# Mutations in a nanobody directed at a DUF3303 protein

The target is a bacterial DUF3303 domain-containing protein. Its site comprises a helix, the loop that follows and an adjoining strand.

Target sequence: MILMGTYTMPNDKTEEWKKCMFDLAANPPTEGIKKWQTFSCSYEFGYKGYNLIFTEKGQEDEALLEIAKTMFPLTQIEGTSWKLEPLMTVPDSLKILG

Starting nanobody (VHH): EVQLVESGGGLVQPGRSLTLSCAASGFTISGRTVGWYRQAPGKQRELVAAISRGSITYADSVKGRFTISRDNAKNSIYLQMNSLRPEDTALYYCAIFRDDDDYFELTPGAFYWGQGTQVTVSS

Modelled complex:
Amino acid sequence: MILMGTYTMPNDKTEEWKKCMFDLAANPPTEGIKKWQTFSCSYEFGYKGYNLIFTEKGQEDEALLEIAKTMFPLTQIEGTSWKLEPLMTVPDSLKILG
Amino acid sequence: EVQLVESGGGLVQPGRSLTLSCAASGFTISGRTVGWYRQAPGKQRELVAAISRGSITYADSVKGRFTISRDNAKNSIYLQMNSLRPEDTALYYCAIFRDDDDYFELTPGAFYWGQGTQVTVSS
Repeated sequence: MILMGTYTMPNDKTEEWKKCMFDLAANPPTEGIKKWQTFSCSYEFGYKGYNLIFTEKGQEDEALLEIAKTMFPLTQIEGTSWKLEPLMTVPDSLKILG
Repeated sequence: EVQLVESGGGLVQPGRSLTLSCAASGFTISGRTVGWYRQAPGKQRELVAAISRGSITYADSVKGRFTISRDNAKNSIYLQMNSLRPEDTALYYCAIFRDDDDYFELTPGAFYWGQGTQVTVSS
């Protein structure tokens, strides 16, 4: 499964964000996770993060729990938002289009 | 071959100071994110201090007591630890991002790690 996780965070919480990111880099998520790439940018209301996450086959339940555990400290920072969207590959989209 | 060698740990009384050193070889630390992490028994490895380009980050528990620095000419990273407390007892690791400040990949291979140096603060 391929997932896109997107968070936003206010400009006045950047110190808290930096600490979370350094802790995550040292203690990366592993259970059910094949790969987790993270990217970030500034935007008009603060900071935005994009997380492209690939799960191990047959471990999607474990991966969803691991993602929730990983993101929990960030989501506790006041004014953050978080969403997780399942993505389809082009072959999967072609099956839908028929 | 990349090697990180920590030194300067030891047993000290509360309120004393220690300086940790990390000597890097096999690559240049200039331009890379560098940091110190610590791990107490039964806990996850946690950030102590990091330098990323023009930004320095400290854990709240060490702000005002610890100072991270780097010496690019000696390819070394330092942690000055003042006013040590029993809660600072841990194995201290030097860490350097494998890629040039590209640590946005959350995988186990993102950092080079040293073997650690023990700091014990006890009466």

All structures are computed, and every change in binding is a prediction rather than a measurement. Numbering is sequential along each chain and follows no antibody scheme. Residues belong to the binder unless identified as the target's.

In the starting model, T33, L47, A50 and T57 surround target F22 on the helix. S55 and T57 hydrogen-bond to target K18, and D60 forms a salt bridge with target K19. In CDR3, F104 and L106 pair backbone to backbone with the target strand, while P108 rests on the target loop.

## Round 1: I56->E, F104->T

I56 in CDR2 only grazes target K18, whereas F104 lies against target T38 and bonds to its backbone. All told, the variant with glutamate and threonine here is predicted to bind more weakly, and it is set aside. It has no reliable pose. Losing the large ring may loosen CDR3, but the two mutations cannot be separated.

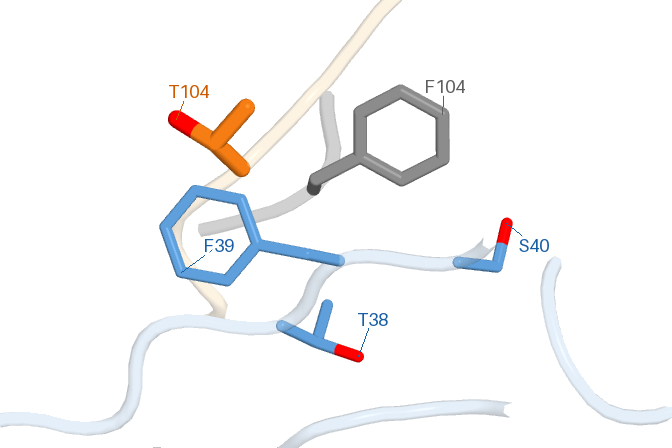
F104->T beside target T38, F39 and S40, with the old side chain gray, the new one orange and target residues blue. In every panel, a dashed line is a polar contact in that particular model; the discussion ignores those that don't recur across predictions.

## Round 2: F104->W, G109->D, A110->S

The ring beside target T38 is enlarged, and two CDR3 residues without stable contacts become polar. In this variant, predicted recognition of the target is about the same, so the starting design stays. W104 keeps the backbone bond and reaches target M21, F22 and A25, while E105 gains a hydrogen bond to target Q37. The added contacts bring no evident net benefit.

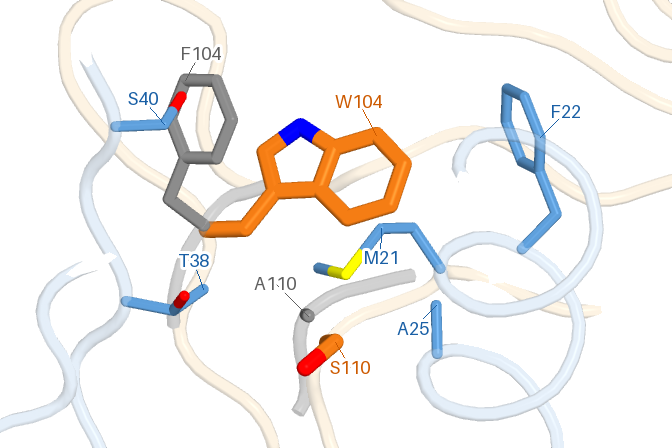
F104->W and A110->S with target M21, F22, A25 and T38.

## Round 3: S55->N, L106->E

S55 hydrogen-bonds to target K18, and L106 nestles among target L24, W36 and T38. Were the binder to take on both mutations, the expected result would be weaker binding, and neither is kept. The model cannot place the variant confidently, plausibly because a carboxylate is costly to bury among nonpolar side chains.

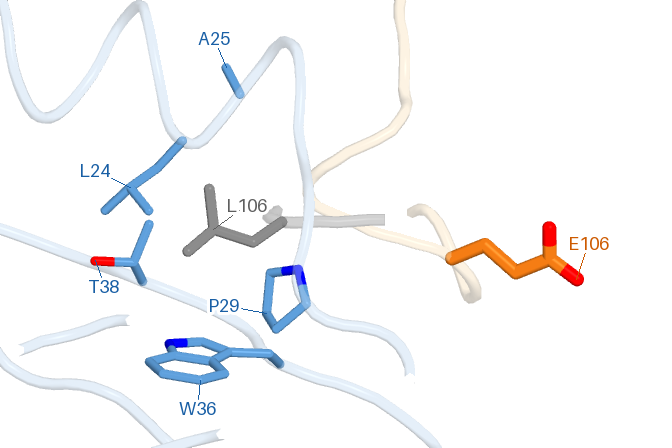
L106->E, overlaid on the earlier design's pose, with target L24, P29, W36 and T38.

## Round 4: Y103->W, T107->S

In CDR3, Y103 has no persistent contact and T107 brushes target P28. Predicted affinity improves, and this variant becomes the best design so far. W103 lies across target M21, F22 and A25, S107 stays peripheral, and F104 gains contact with target F39. The broad indole probably helps by covering the nonpolar helix face, although it is not tested alone.

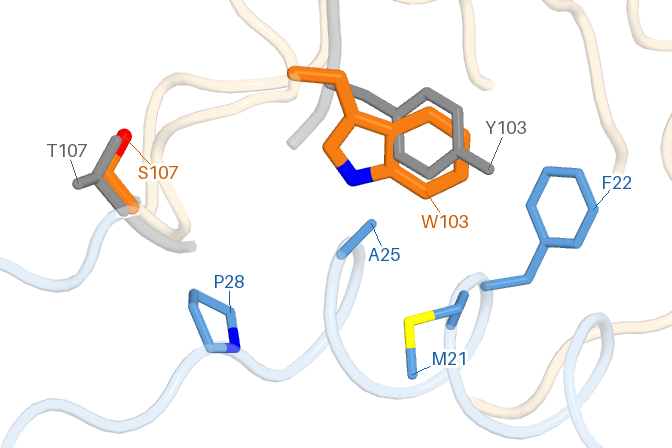
Y103->W and T107->S with target M21, F22, A25 and P28.

## Round 5: F104->I, E105->F

Along the strand, F104 now contacts target Q37 and F39, and E105 contacts target K35. What these mutations do is reduce predicted binding, so they are dropped. I104 turns to target W17 and M21, and F105 makes only glancing contacts. L106 loses its backbone bond to target W36, which suggests that the strand pairing is disturbed.

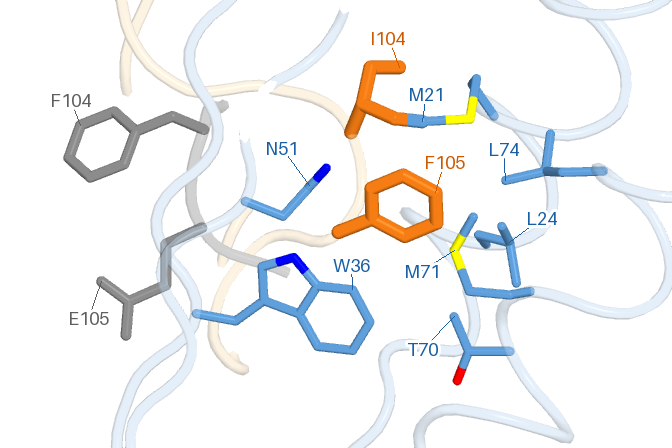
F104->I and E105->F, with the old binder overlaid on the new pose, near target M21, L24 and W36.

## Round 6: A50->Y, L106->V, S107->R

A50 abuts target F22, L106 sits among target L24, P29, W36 and T38, and S107 skims target P28. Checked in silico, the combination looks like a large downgrade and is discarded. No dependable pose emerges. Tyrosine may crowd target F22, and valine may be too short to replace leucine.

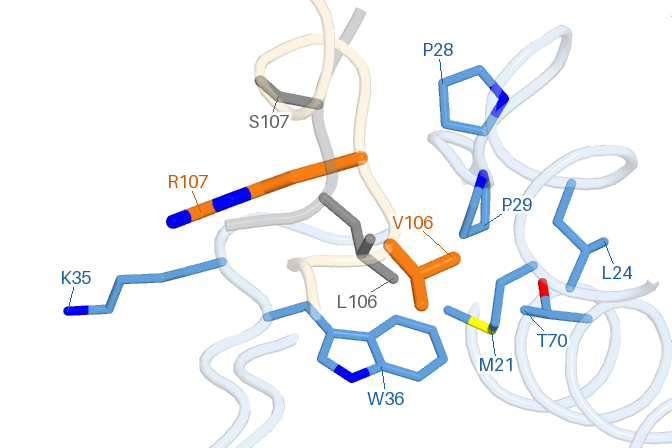
L106->V and S107->R with target L24, P28, P29 and W36.

## Round 7: T33->I, S52->A, G54->D, F111->L

T33 in CDR1 contacts target F22, which S52 only grazes. G54 has no stable contact, and F111 covers target A25 and A26. All told, the variant is predicted to bind more strongly, and all four mutations are carried forward. I33 still meets target F22, L111 retains target A25, and A52 and D54 make no lasting contact. Isoleucine may be a better nonpolar partner for the target ring, but its share is unresolved.

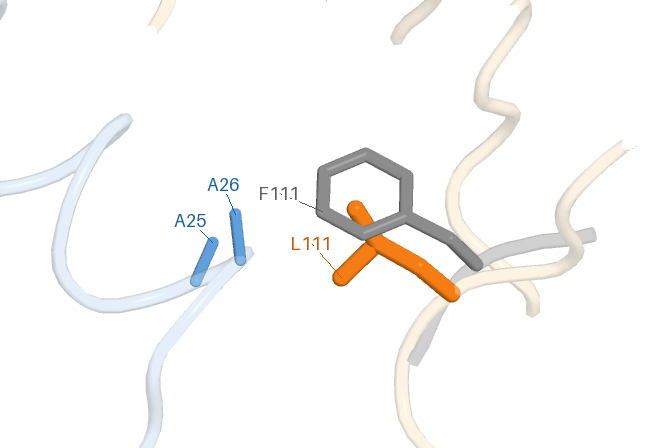
F111->L with target A25 and A26.

## Round 8: F97->R, W103->I, F104->W, L111->F

F97, W103 and L111 together cover target M21, F22 and A25, while F104 bonds to the backbone of target T38. In this variant, modelled recognition is poorer, and the best design so far stands. W104 moves onto the helix, I103 onto the strand, and R97 retains only target A25. The pose shifts, breaking the bonds from Y37 to target F22 and from R45 to target N27, which may account for the decline.

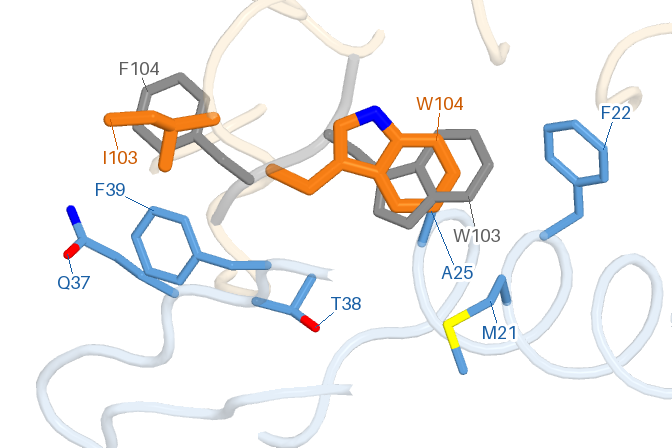
F104->W and W103->I with target M21, F22, A25, Q37 and F39.

## Round 9: A50->E, T57->F, F97->N, E105->M

A50, T57 and F97 all border target F22, and E105 leans on target K35. Were the binder to adopt this set, the predicted result would be a large loss of binding, so it is not retained. The pose is uncertain. A charge and a bulky ring placed close to target F22 are plausible causes.

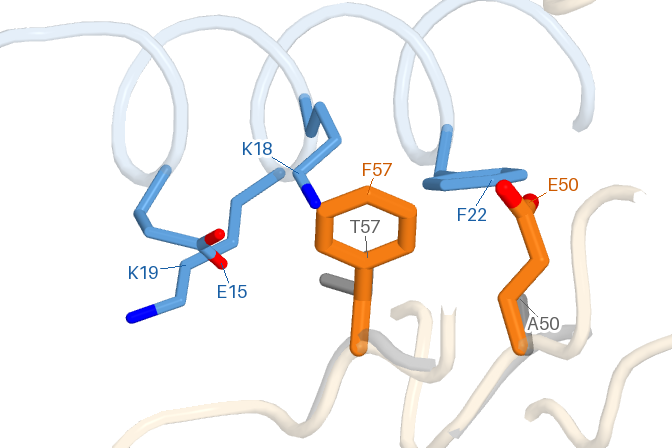
T57->F and A50->E, overlaid on the earlier design's pose, with target K18, K19 and F22.

## Round 10: T57->V, F104->L, E105->Q

T57 touches target F22, F104 pairs with target T38, and E105 meets target K35. Computed affinity declines from the best design so far, which is kept. V57 contacts target K18 and K19 instead, L104 preserves the backbone bond, and Q105 hardly engages the strand. Lost contact with target F22 and K35 may contribute.

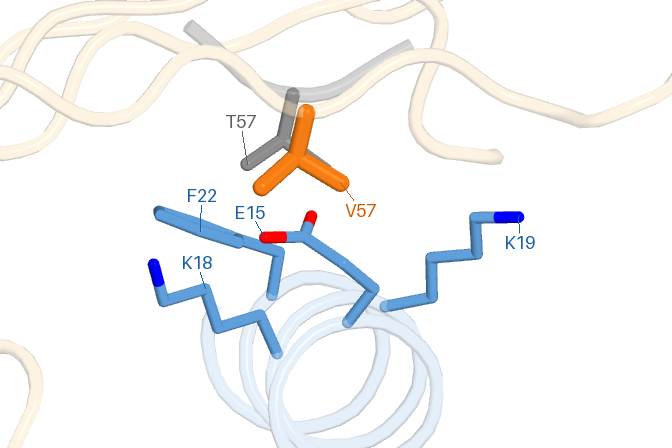
T57->V with target E15, K18, K19 and F22.

## Round 11: F97->Q, L111->F

F97 lies against target F22 and A25, and L111 against target A25. The effect of the pair is to reduce predicted binding, and it is dropped. F111 keeps target A25, but Q97 disengages, W103 loses target M21, and K63 approaches the like-charged target K19. A polar residue at 97 may support the neighbouring nonpolar cluster poorly.

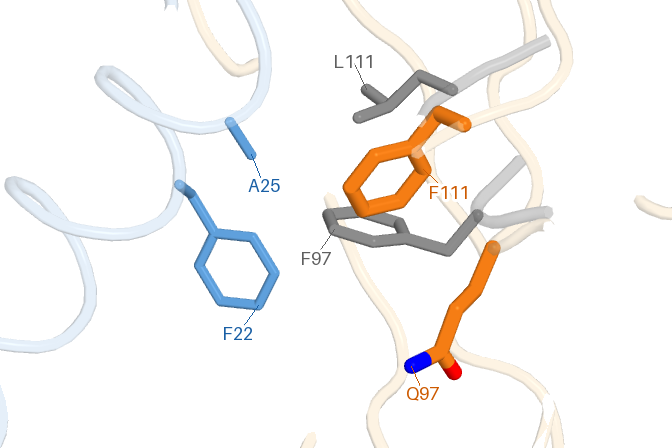
F97->Q and L111->F with target F22 and A25.

## Round 12: R53->G, D100->K, G109->D

These mutations redistribute charge in CDR2 and CDR3, at positions with no stable target contact. Checked in silico, the variant looks like an upgrade and becomes the best design so far. The new residues also stay clear of the target, so contacts do not explain the gain.

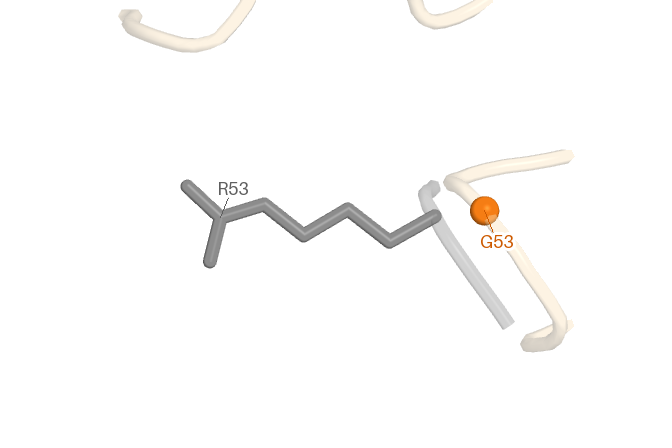
R53->G, with no target residue near enough to be drawn.

## Round 13: F97->L, W103->F, L106->F, A110->S

F97 contacts target F22 and A25, W103 contacts target M21 and A25, and L106 lodges beside target L24 and W36. A110 has no regular partner. All told, the variant is predicted to bind more weakly and is set aside. F106 preserves the leucine's contacts, but L97, F103 and S110 make no steady ones. Reduced coverage of the helix is a likely cost.

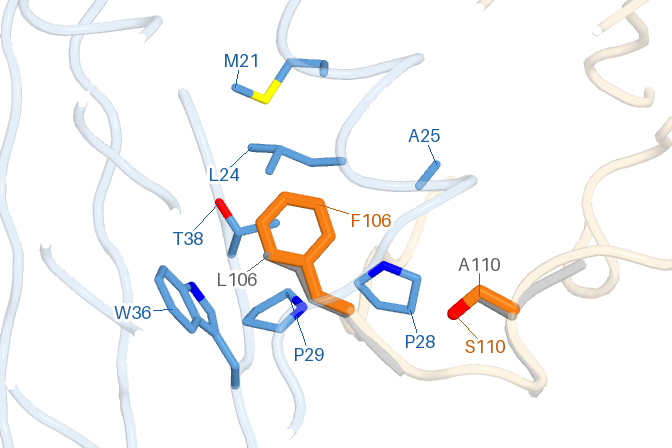
L106->F and A110->S with target L24, P29, W36 and T38.

## Round 14: F97->L, A110->S, L111->F

F97 again starts on target F22 and A25, L111 on target A25, and A110 off the interface. In this variant, predicted recognition is far better, and all three mutations are carried forward. F111 rests on target A25, while L97 and S110 have no stable contact. Elsewhere, W103 regains target F22, T57 hydrogen-bonds to target K18, and R45 reaches target A26.

Each mutation has appeared in a variant with weaker predicted binding, so context matters. Leucine at 97 may leave room for W103 and F111 while keeping their surroundings nonpolar.

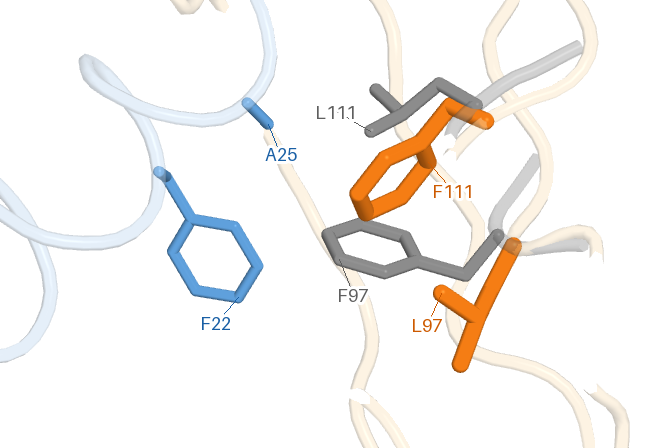
L111->F and F97->L with target F22 and A25.

## Round 15: A50->V, L106->I, S107->K, F111->W

A50 meets target F22, L106 sits by target L24, P29 and W36, S107 grazes target P28, and F111 covers target A25. Taking on these mutations would bring a large predicted loss of binding, and none is kept. Their own contacts change little, but R45 loses target A26, W113 loses target A25, and E105 loses its hydrogen bond to target Q37. Extra bulk or branching may prevent close seating.

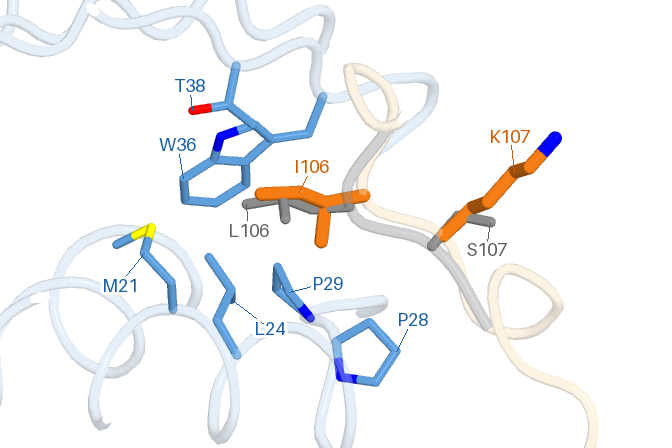
L106->I and S107->K with target L24, P28, P29, W36 and T38.

## Round 16: S55->T, E105->M, P108->N, F111->V

S55 and E105 hydrogen-bond to target K18 and Q37, respectively. P108 rests on target P28 and T30, and F111 on target A25. Predicted affinity falls far below that of the best design so far, which stays. No trustworthy pose is found. Losing proline's rigidity and glutamate's hydrogen bond could destabilize the bound CDR3.

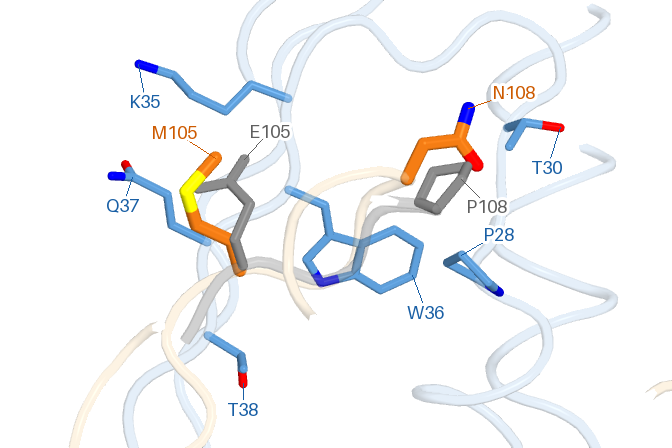
E105->M and P108->N with target P28, T30, K35 and Q37.

## Round 17: T57->Q, W103->F, F104->Y

T57 bonds to target K18, W103 spans target M21, F22 and A25, and F104 contacts target Q37 and F39. What this set does is sharply reduce predicted binding, so it is discarded. Y104 keeps the strand contacts, but F103 reaches only target A25. Q57 bonds to target E15 instead, and D60 loses its salt bridge to target K19. Poorer helix coverage and altered polar contacts probably both matter.

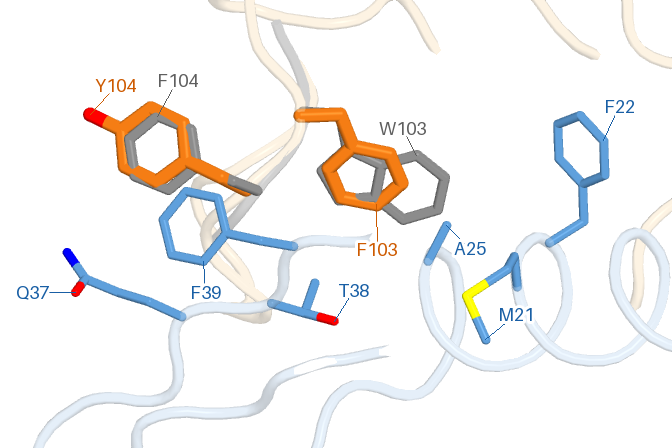
F104->Y and W103->F with target M21, F22, A25, Q37 and F39.

## The final design

The best design overall comes from round 14 and is predicted to bind far better than the start, with a confidently modelled interface. It carries T33->I, S52->A, R53->G, G54->D, F97->L, D100->K, Y103->W, T107->S, G109->D and A110->S, and position 111 is back to phenylalanine.

Final sequence: EVQLVESGGGLVQPGRSLTLSCAASGFTISGRIVGWYRQAPGKQRELVAAIAGDSITYADSVKGRFTISRDNAKNSIYLQMNSLRPEDTALYYCAILRDKDDWFELSPDSFYWGQGTQVTVSS

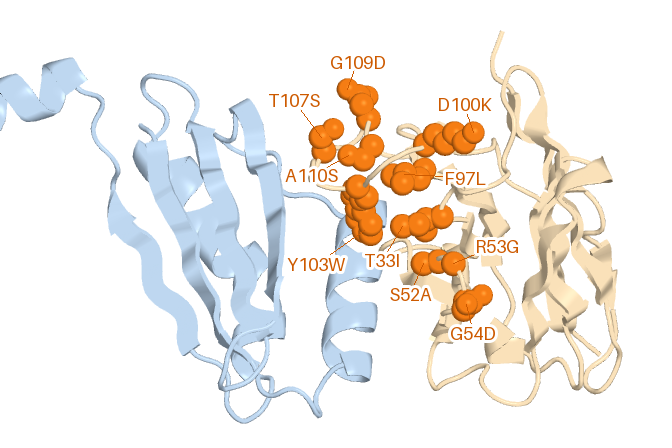
The final complex, with the target pale blue, the binder pale orange and side chains that differ from the start as orange spheres.

## What this target wants from a binder

Because mutations come in groups, preferences at single positions are inferences. On the helix, the predictions favor a nonpolar enclosure of target F22 by I33, Y37, L47 and a small A50. They also favor tryptophan at 103 across target M21, F22 and A25, with F111 alongside and a nonpolar leucine at 97. S55, T57 and D60 supply polar partners for target K18 and K19.

Along the strand and loop, the predictions favor backbone pairing with target T38 and W36, carried by phenylalanine at 104 and leucine at 106. Glutamate at 105 bonds to target Q37, and proline at 108 rests on the loop.

The changes to avoid, each seen only in variants with weaker predicted binding, are larger residues at 50, polar residues at 97, isoleucine or phenylalanine at 103, and replacements of S55, T57, E105 or L106.